A minibinder for a tRNA methyltransferase

How can a small protein hold on to a surface that mixes greasy side chains, charged groups and the backbone of a β-strand? Each calls for different chemistry, and the binder must supply it from one fold. The target here is tRNA (guanine-N(1)-)-methyltransferase from the FCB group of bacteria, and the binder has 79 residues. All structures and outcomes are computed, not measured.

Target sequence: MRIDILTAFPGVFAGPFGESIVGRACRRDLVDVFVHDLRAFTTDRHKTVDDYAYGGSPGMVLKAEPVFRGVRHLRRQVDASSRASRADQADQVDTSSRTDRSRTVLLSAGGRPFVQDTARSFAELDQLVLICGHYKGVDERVATGLGAEEYSVGDFVVTGGEIPAMMIADAVIRLLPGVLGEMASAVTDSHYEGLLGNAVYTRPENYQEWRVPEVLLSGHHGRIERWERQDALKKTYQHRPELLETVELTGEDLTYLRTLQRNENG

Starting binder: MKEKVTDASVTAKVLKEDEFVFLQVTVRIKFGDDTFPFTLRLAVNEEIDIEEIENLDEYVEYGLKLGNEILERMLKALE

A model of the two together, with the target as the first chain:
């Protein structure tokens, strides 16, 4: 898999993003990350990536042409690689005509929510192209003409798509086989099975008279697993109850949830 | 997994892909057989032809300096 990031501010990625990725460097060649300066794809002498908006609104807008040229270039690099692989497999023609091996994403506050299922689907790609918006925004033709899929990492506005791109890259990379050691850890994280994650505790057993739940100290793995499930249900009921409408619930789960509802109505 | 670093390298090169010319800077850190490369592709001047570049060495030197700064930060984070 490769991740290609298009940005007007490549230097942002050289510091904190590079350091956070180092913790995953212990994995064998699982992902290649490239940060591309949008100025390399300009056509003018001054390497202009932004301009004033039509209609006289204040602020600058990221130009469409550098983005289009960059994305098309990056897709051609992967397509060339795919054609070489097909030449070695004579009976596999035309499966690469599907767009599901390479996806192009524009980071915008107005996009679809980036959620754990999105990260899982992105982790299956050959290429993920991340376009970092900046300034007042990005020329609308990047979405409508290039077919970039718009994603948001939250209902808030940041100065640019660079931080959201780092968030998406991190969330996807950690799901790649071998990056975190065991896939079981990734499966039990918050939002993975449609529930919020259960509470976790570490030493000391007693902190300022706040004690670790006795069941977690018991060594009874079946009882611990049941407690963890019930705590996840409780947290989901309290903070994100809408998630319970789509998750698969057992009879035991429903019985427990009824006790929470009864206690709340008390 | 806090394995010992077995190799670390920085490469910088000017390259052409399609009609575009890049200064590519790659930082690689190895833990045994495992590698995680970090690559920047920076714009160079629009008038550069790789075969006609008089200052190619200056671009490569700049890329190596940048890559070494990144590598030093990554190595400190592993301590």
């Amino acid at each position: 898999m490769r991740i290609d990031i298009l940005t007007a501010f490549p230097g942002v990625f050289a510091g904190p993003f590079g350091e956070s990725i180092v913790g995953r460097a212990c994995r064998r060649d699982l992902v290649d990350v490239f940060v591309h300066d949008l100025r390399a794809f300009t056509t003018d002498r001054h390497k202009t990536v932004d301009d004033y908006a039509y209609g006289g609104s204040p602020g600058m807008v990221l130009k469409a042409e550098p983005v289009f040229r960059g994305v098309r270039h990056l897709r051609r690099q992967v397509d060339a690689s795919s054609r070489a692989s097909r030449a070695d497999q004579a009976d596999q023609v035309d499966t690469s005509s599907r767009t599901d091996r390479s996806r192009t994403v524009l980071l915008s506050a107005g996009g679809r929510p980036f959620v754990q299922d999105t990260a899982r689907s992105f982790a299956e790609l050959d290429q993920l192209v991340l376009i970092c918006g900046h300034y007042k925004g990005v020329d609308e033709r990047v979405a409508t003409g290039l077919g970039a899929e718009e994603y948001s990492v939250g209902d808030f506005v940041v100065t640019g798509g660079e931080i959201p791109a780092m968030m998406i890259a991190d969330a996807v990379i950690r799901l790649l086989p071998g990056v975190l050691g065991e896939m079981a850890s990734a499966v039990t994280d918050s939002h993975y099975e449609g529930l919020l994650g259960n509470a976790v505790y570490t030493r000391p057993e007693n902190y300022q008279e706040w004690r670790v739940p006795e069941v977690l100290l018991s060594g009874h793995h079946g009882r611990i697993e049941r407690w963890e499930r019930q705590d996840a249900l409780k947290k989901t009921y309290q903070h994100r109850p809408e998630l319970l409408e789509t998750v698969e619930l057992t009879g035991e789960d429903l019985t427990y949830l009824r006790t929470l509802q009864r206690n709340e109505n008390g | 997994m806090k394995e010992k670093v077995t190799d670390a390298s920085v490469t910088a090169k000017v390259l052409k892909e399609d009609e575009f010319v890049f200064l590519q800077v790659t930082v690689r850190i190895k833990f045994g057989d495992d590698t995680f490369p970090f690559t920047l592709r920076l714009a160079v001047n629009e008038e550069i032809d790789i075969e006609e570049i008089e200052n190619l060495d200056e671009y490569v030197e700049y890329g190596l300096k940048l890559g070494n700064e990144i590598l030093e930060r990554m190595l400190k984070a592993l301590e």

Each step alters the working design, meaning the best binder so far, and is compared with it.

The binder's Glu17, on its first strand, rests against the target's His73 and hydrogen-bonds to it. Is the Glu17→Met variant predicted to bind more tightly than the working design? No; predicted binding is far weaker. The variant has no reliable placement on the target, but a likely reason is that methionine cannot reproduce the carboxylate's hydrogen bond.

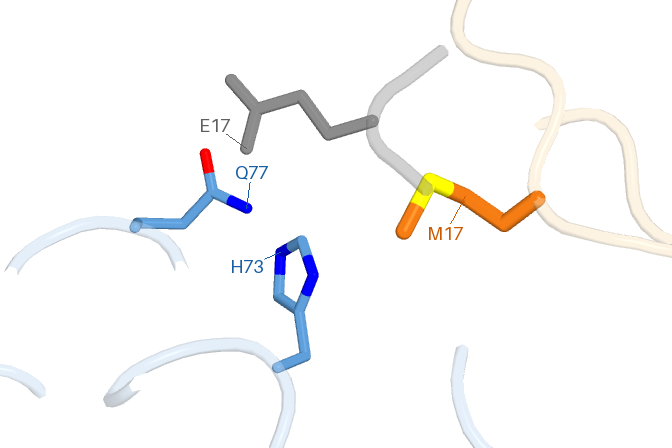
Glu17→Met, overlaid on the earlier pose near target His73 and Gln77, with the old side chain gray, the new one orange and target residues blue. Only one of the repeated predictions is pictured each time, with dashes for its possible hydrogen bonds; the description keeps to bonds found in a majority of the models.

Leu42, on the binder's third strand, touches target Pro10. Does predicted binding get worse or better with Leu42→Tyr? Worse, most likely. The position of the variant is uncertain, though a rigid phenol may be too large for the space beside the proline.

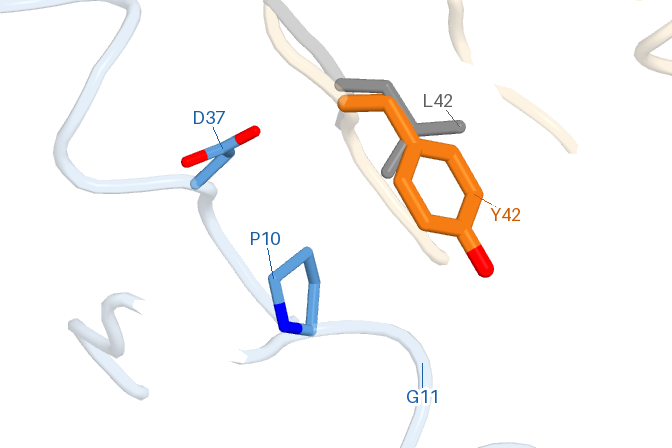
Leu42→Tyr with target Pro10, Gly11 and Asp37.

On the same strand, Phe38 sits among the target's Phe13, Ala14, Phe17 and Val35. True or false: Phe38→Ala strengthens predicted binding. False; it gets much weaker. No dependable pose emerges, and a methyl group presumably leaves most of this hydrophobic patch uncovered.

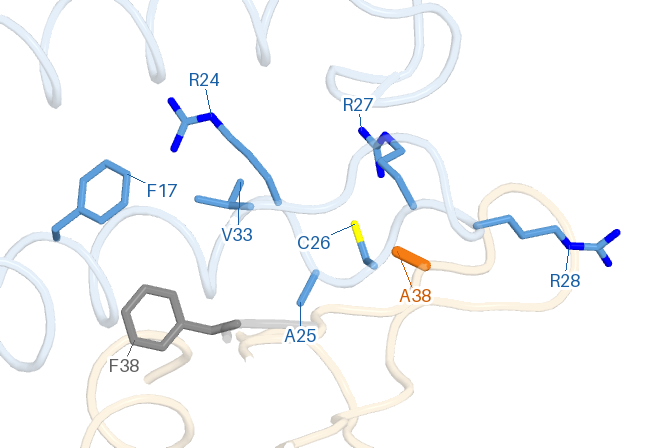
Phe38→Ala, overlaid on the earlier pose, with target Phe17, Arg24 to Arg28 and Val33.

The binder's Thr39 pairs its backbone with target Val33 and Val35 while its side chain meets Phe34. Is Thr39→Leu expected to bind more tightly? No; the prediction is weaker binding. The new contacts cannot be trusted, but a longer, wholly nonpolar side chain may fit poorly where the strands meet.

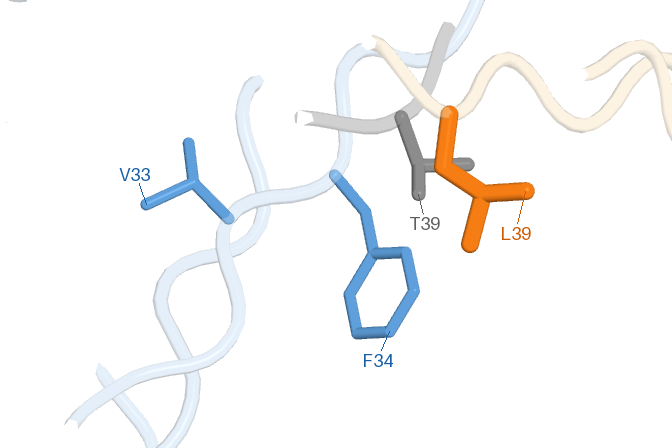
Thr39→Leu with target Val33 and Phe34.

The binder's Arg41 continues that backbone pairing with target Val35 and Asp37 and lies against His36. Is predicted binding worse or better with Phe38→Ile + Arg41→Tyr, which also alters the ring in the hydrophobic patch? Worse, most likely. Isoleucine may cover the patch less well, but with paired replacements and no secure pose, neither can be singled out.

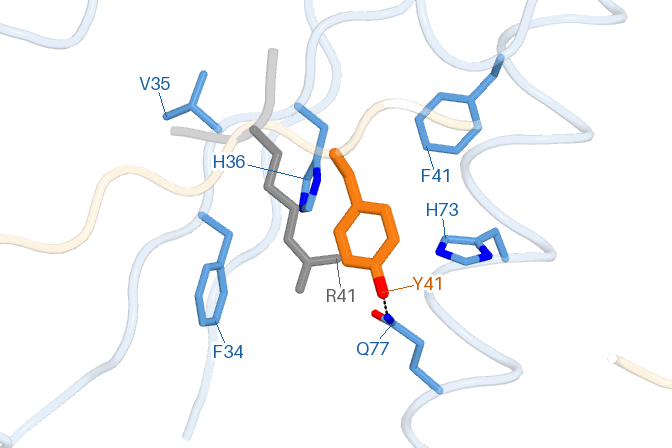
Arg41→Tyr with target Phe34 to His36, Phe41, His73 and Gln77.

Asp34, at the start of the binder's third strand, touches target Cys26, Arg27 and Arg28, forming a salt bridge and a hydrogen bond with the last. Arg73, on the binder's helix, touches target Glu19. True or false: Asp34→Gln + Arg73→Thr improves predicted binding. False; it weakens. The pose is unresolved. Each replacement removes a charge near an opposite one, so either could be responsible.

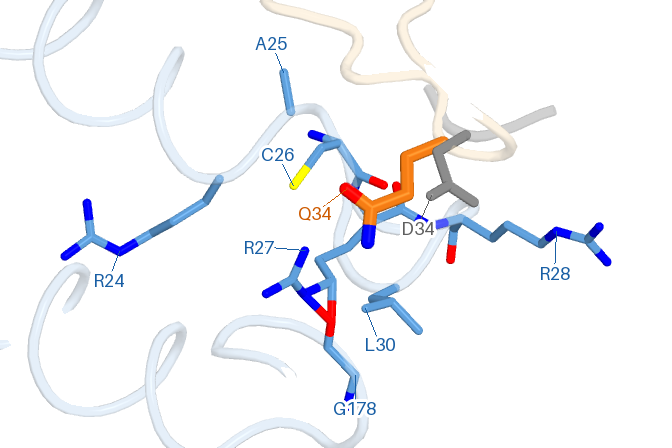
Asp34→Gln, overlaid on the earlier pose, with target Arg24 to Arg28, Leu30 and Gly178.

Phe20, on the binder's second strand, lies against target Phe41, Arg69 and His73. Does Phe20→Leu + Phe38→Trp, which also enlarges the ring in the hydrophobic patch, bind more tightly in the model? No; it is predicted to be far weaker. No placement is convincing. Leucine may offer too little surface, or tryptophan too much bulk.

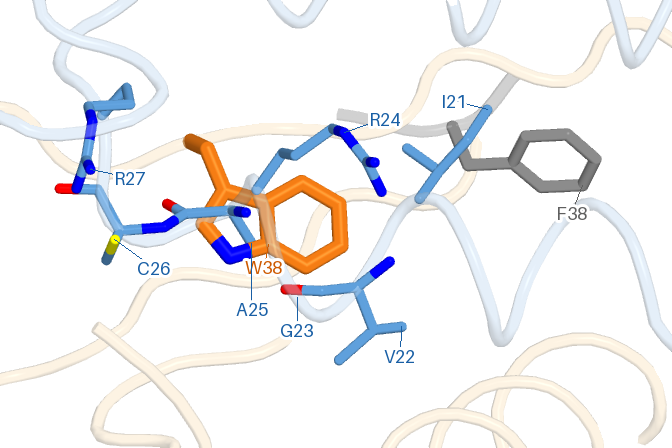
Phe38→Trp, overlaid on the earlier pose, with target Ile21 to Arg27.

Is predicted binding worse or better when that same binder residue changes alone, as Phe20→Ile? Much worse, most likely. The pose is again uncertain, but this time the loss belongs to position 20. A flat aromatic face probably suits the target's rings and arginine better than a branched aliphatic group.

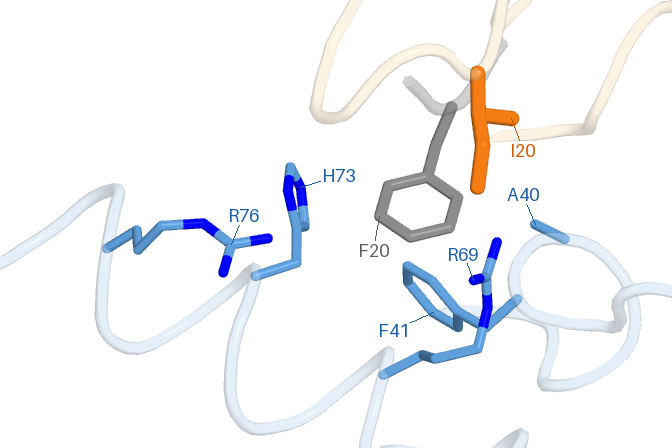
Phe20→Ile, overlaid on the earlier pose, with target Ala40, Phe41, Arg69, His73 and Arg76.

Ala43, in the loop after the binder's third strand, touches target Arg39 and Ala40, and its backbone hydrogen-bonds to Asp37. True or false: Ala43→Ser strengthens predicted binding. False; it falls sharply. There is no trustworthy pose to explain this, though a hydroxyl may be costly to bury in so close a contact.

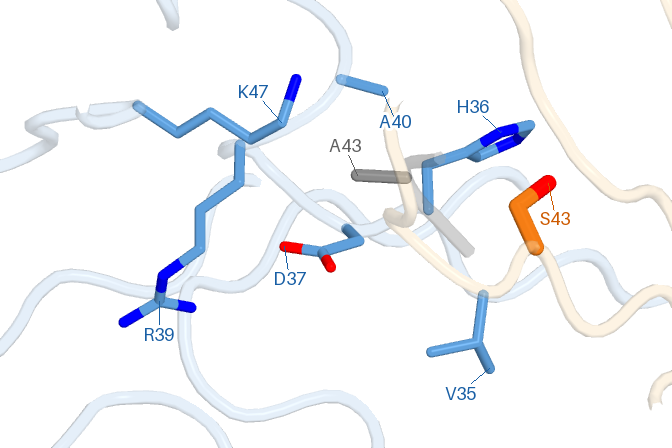
Ala43→Ser, overlaid on the earlier pose, with target Val35 to Asp37, Arg39, Ala40 and Lys47.

Met74, on the binder's helix, touches target Gly18 and Val22, while binder Thr39 sits in the paired strand beside target Phe34. Is Thr39→Ser + Met74→Phe predicted to bind more tightly? Yes, and it becomes the working design. Ser39 keeps the threonine's contacts, and Phe74 adds target Glu19 to those of the methionine. Elsewhere, binder Pro37 reaches target Asp32, Phe38 loses target Phe17, and Ala43 loses its hydrogen bond. The broader ring may cover the target's helix better, but the credit belongs to the pair.

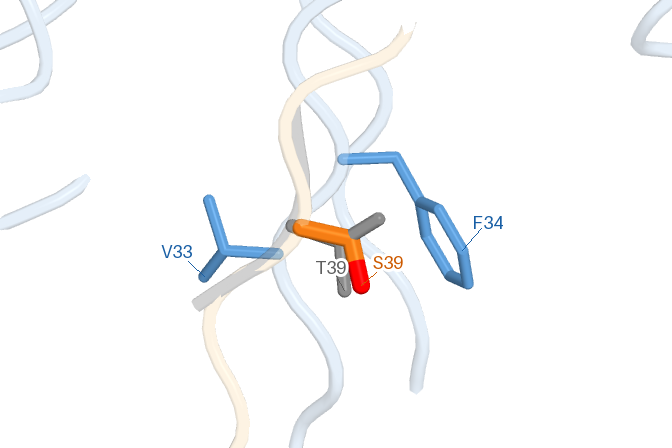
Thr39→Ser with target Val33 and Phe34.

Pro37, in the binder's third strand, now rests on target Asp32. Does predicted binding get worse or better with Pro37→Ser? Better, most likely, and the replacement is kept. Ser37 forms backbone hydrogen bonds with target Val31 and Val33 and also bonds to Asp32. Binder Ala43 regains its hydrogen bond, while Asp34 leaves target Arg27. Proline has no backbone NH to donate, so serine probably repairs a gap in the strand pairing.

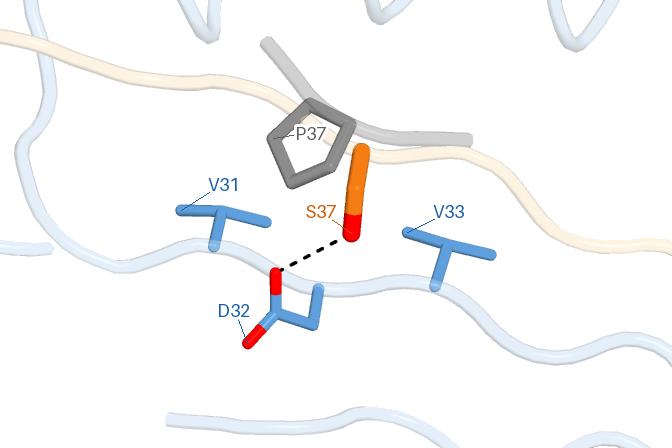
Pro37→Ser with target Val31, Asp32 and Val33.

The binder's Glu17 still touches and hydrogen-bonds to target His73. True or false: Glu17→Phe strengthens predicted binding. False; it gets weaker. The ring lies against His73 without the hydrogen bond, and binder Ser37 loses its backbone bond to Val31. Binder Arg73 gains a salt bridge to target Glu19, but Arg41 nears the like-charged target Arg2. As with methionine, nonpolar contact seems a poor substitute for the carboxylate.

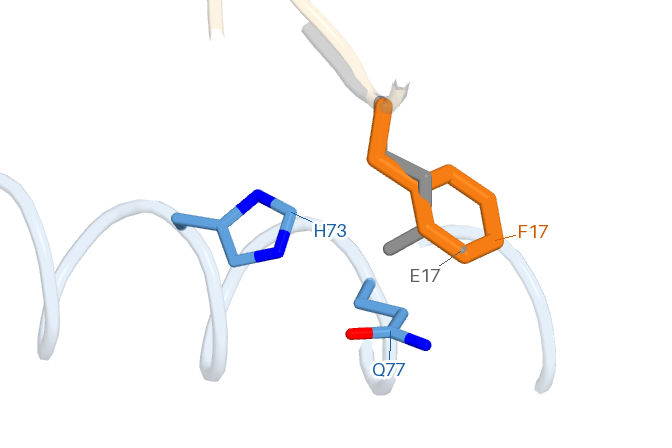
Glu17→Phe with target His73 and Gln77.

Does a small polar residue at the same His73 contact, Glu17→Thr, give tighter predicted binding? No; it is weaker. Threonine only grazes the histidine. Next door, binder Asp18 loses its bonds to target His73 and Arg76, and binder Glu19 switches its salt bridge from Arg69 to Arg76. Binder Arg41 gains a hydrogen bond to Gln77 but again approaches Arg2. The position appears to need reach as well as polarity.

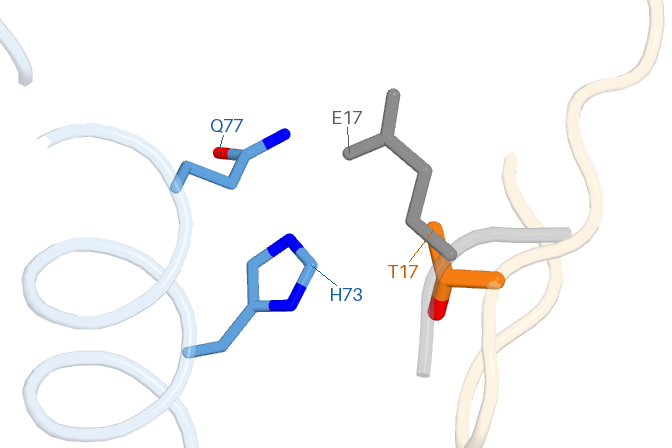
Glu17→Thr with target His73 and Gln77.

The binder's Ser39 pairs with target Val33 and Val35 and touches Phe34, whereas its loop residue Glu47 has no lasting target contact. Is predicted binding worse or better with Ser39→Thr + Glu47→Asp? Worse, most likely. Thr39 makes the same contacts as serine, Asp47 just brushes target Lys47, and binder Ser37 loses its backbone bond to Val31. The strand pairing may be disturbed, but the contacts do not show which replacement is responsible.

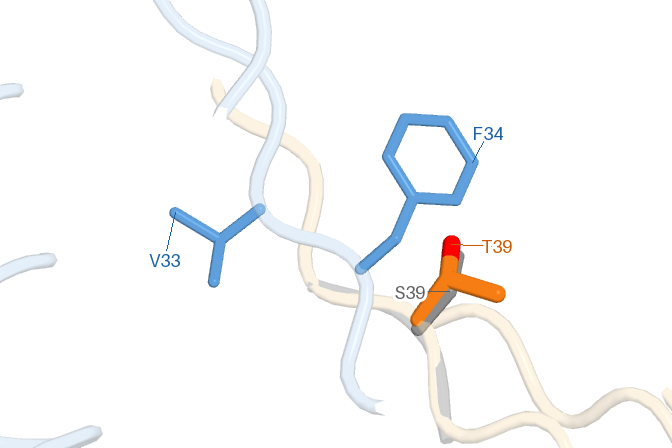
Ser39→Thr with target Val33 and Phe34.

In the working design, the binder's Asp34 now lies close to the target's Asp29, another negative charge. True or false: Asp34→Gly strengthens predicted binding. True, and this becomes the working design. Glycine only skims target Cys26, Arg28, Asp29 and Val179, but its neighbors gain contacts. Binder Thr35 pairs its backbone with Arg28, Ile29 meets Cys26, and Asp33 meets Val179, although Ser37 loses its hydrogen bond to Asp32. Less repulsion and a more flexible backbone probably let the strand settle closer. Glutamine also removed the charge, but it kept a side chain and was tried on the starting design with a second replacement.

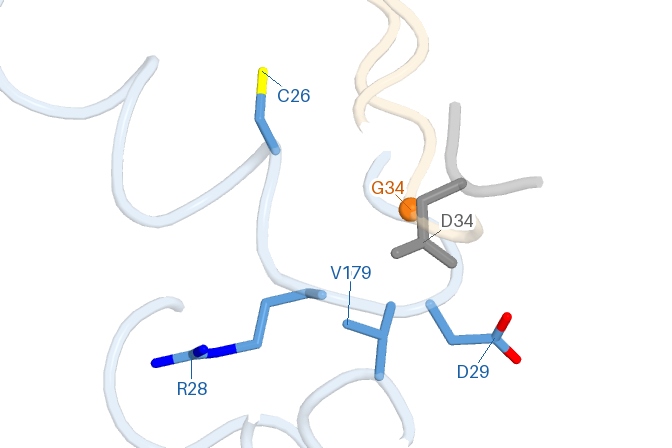
Asp34→Gly with target Cys26, Arg28, Asp29 and Val179.

The binder's Phe38 now contacts target Phe13, Ala14, Phe17, Val33 and Val35. Is Phe38→Tyr expected to bind more tightly? No; predicted binding is weaker. Tyrosine hydrogen-bonds to the backbone of Ala14 but loses Phe17. Binder Ile29 and Asp33 give up their recent contacts, while Phe22 and Leu40 gain target His73 and Pro10, respectively. The hydroxyl probably shifts the ring in a patch that suits plain phenylalanine, consistent with the earlier losses involving smaller and larger residues.

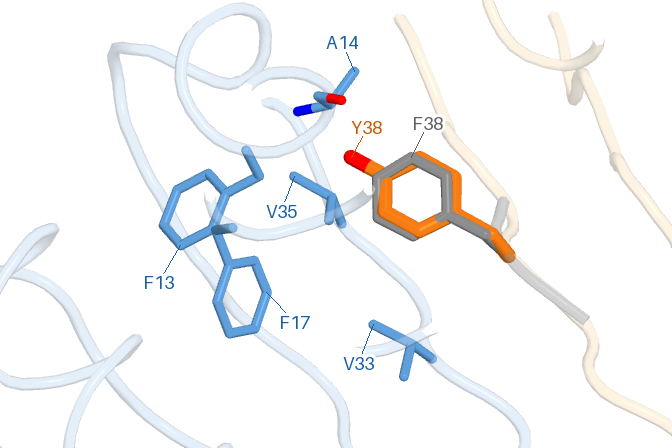
Phe38→Tyr with target Phe13, Ala14, Phe17, Val33 and Val35.

Asp18, in a binder loop, touches and hydrogen-bonds to target His73 and forms a salt bridge with Arg76. Does predicted binding get worse or better with Asp18→Glu? Most likely neither, so Asp18 stays. Glutamate makes the same contacts, with small shifts elsewhere. The loop apparently accommodates an acid of either length.

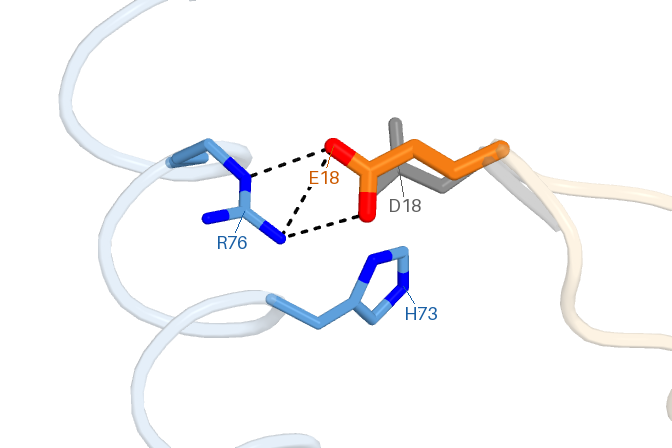
Asp18→Glu with target His73 and Arg76.

The best design overall carries Asp34→Gly + Pro37→Ser + Thr39→Ser + Met74→Phe. It is predicted to bind far better than the starting design, with a confidently modelled interface.

Final binder: MKEKVTDASVTAKVLKEDEFVFLQVTVRIKFGDGTFSFSLRLAVNEEIDIEEIENLDEYVEYGLKLGNEILERFLKALE

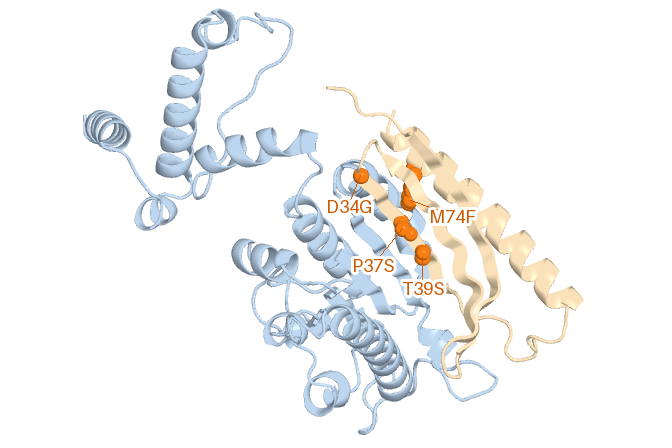
The whole final complex, with the target pale blue, the binder pale orange and the side chains that differ from the start as orange spheres.

What, then, does this target want? The predictions favor an unbroken binder strand, from Thr35 to Arg41, paired with the target's backbone from Arg28 to Asp37. Glycine at binder position 34 avoids placing an acid beside target Asp29, and serine at 37 supplies the NH that proline lacks. Serine also suits 39, where leucine does worse, although its advantage over threonine is never isolated.

Around that strand, they favor phenylalanine at binder position 38 for the target's Phe13, Ala14 and Phe17 patch, and at 20 for its Phe41, Arg69 and His73. Phenylalanine at 74 covers the target's helix around Gly18 and Val22, though it is tested only together with Ser39. Near target His73 and Arg76, they favor acids: glutamate at binder position 17, and aspartate or glutamate at 18.

The predictions argue against nonpolar or short side chains at binder position 17, trading away the ring at 20, shrinking or hydroxylating the ring at 38, and replacing the compact nonpolar Leu42 and Ala43 with tyrosine and serine, respectively.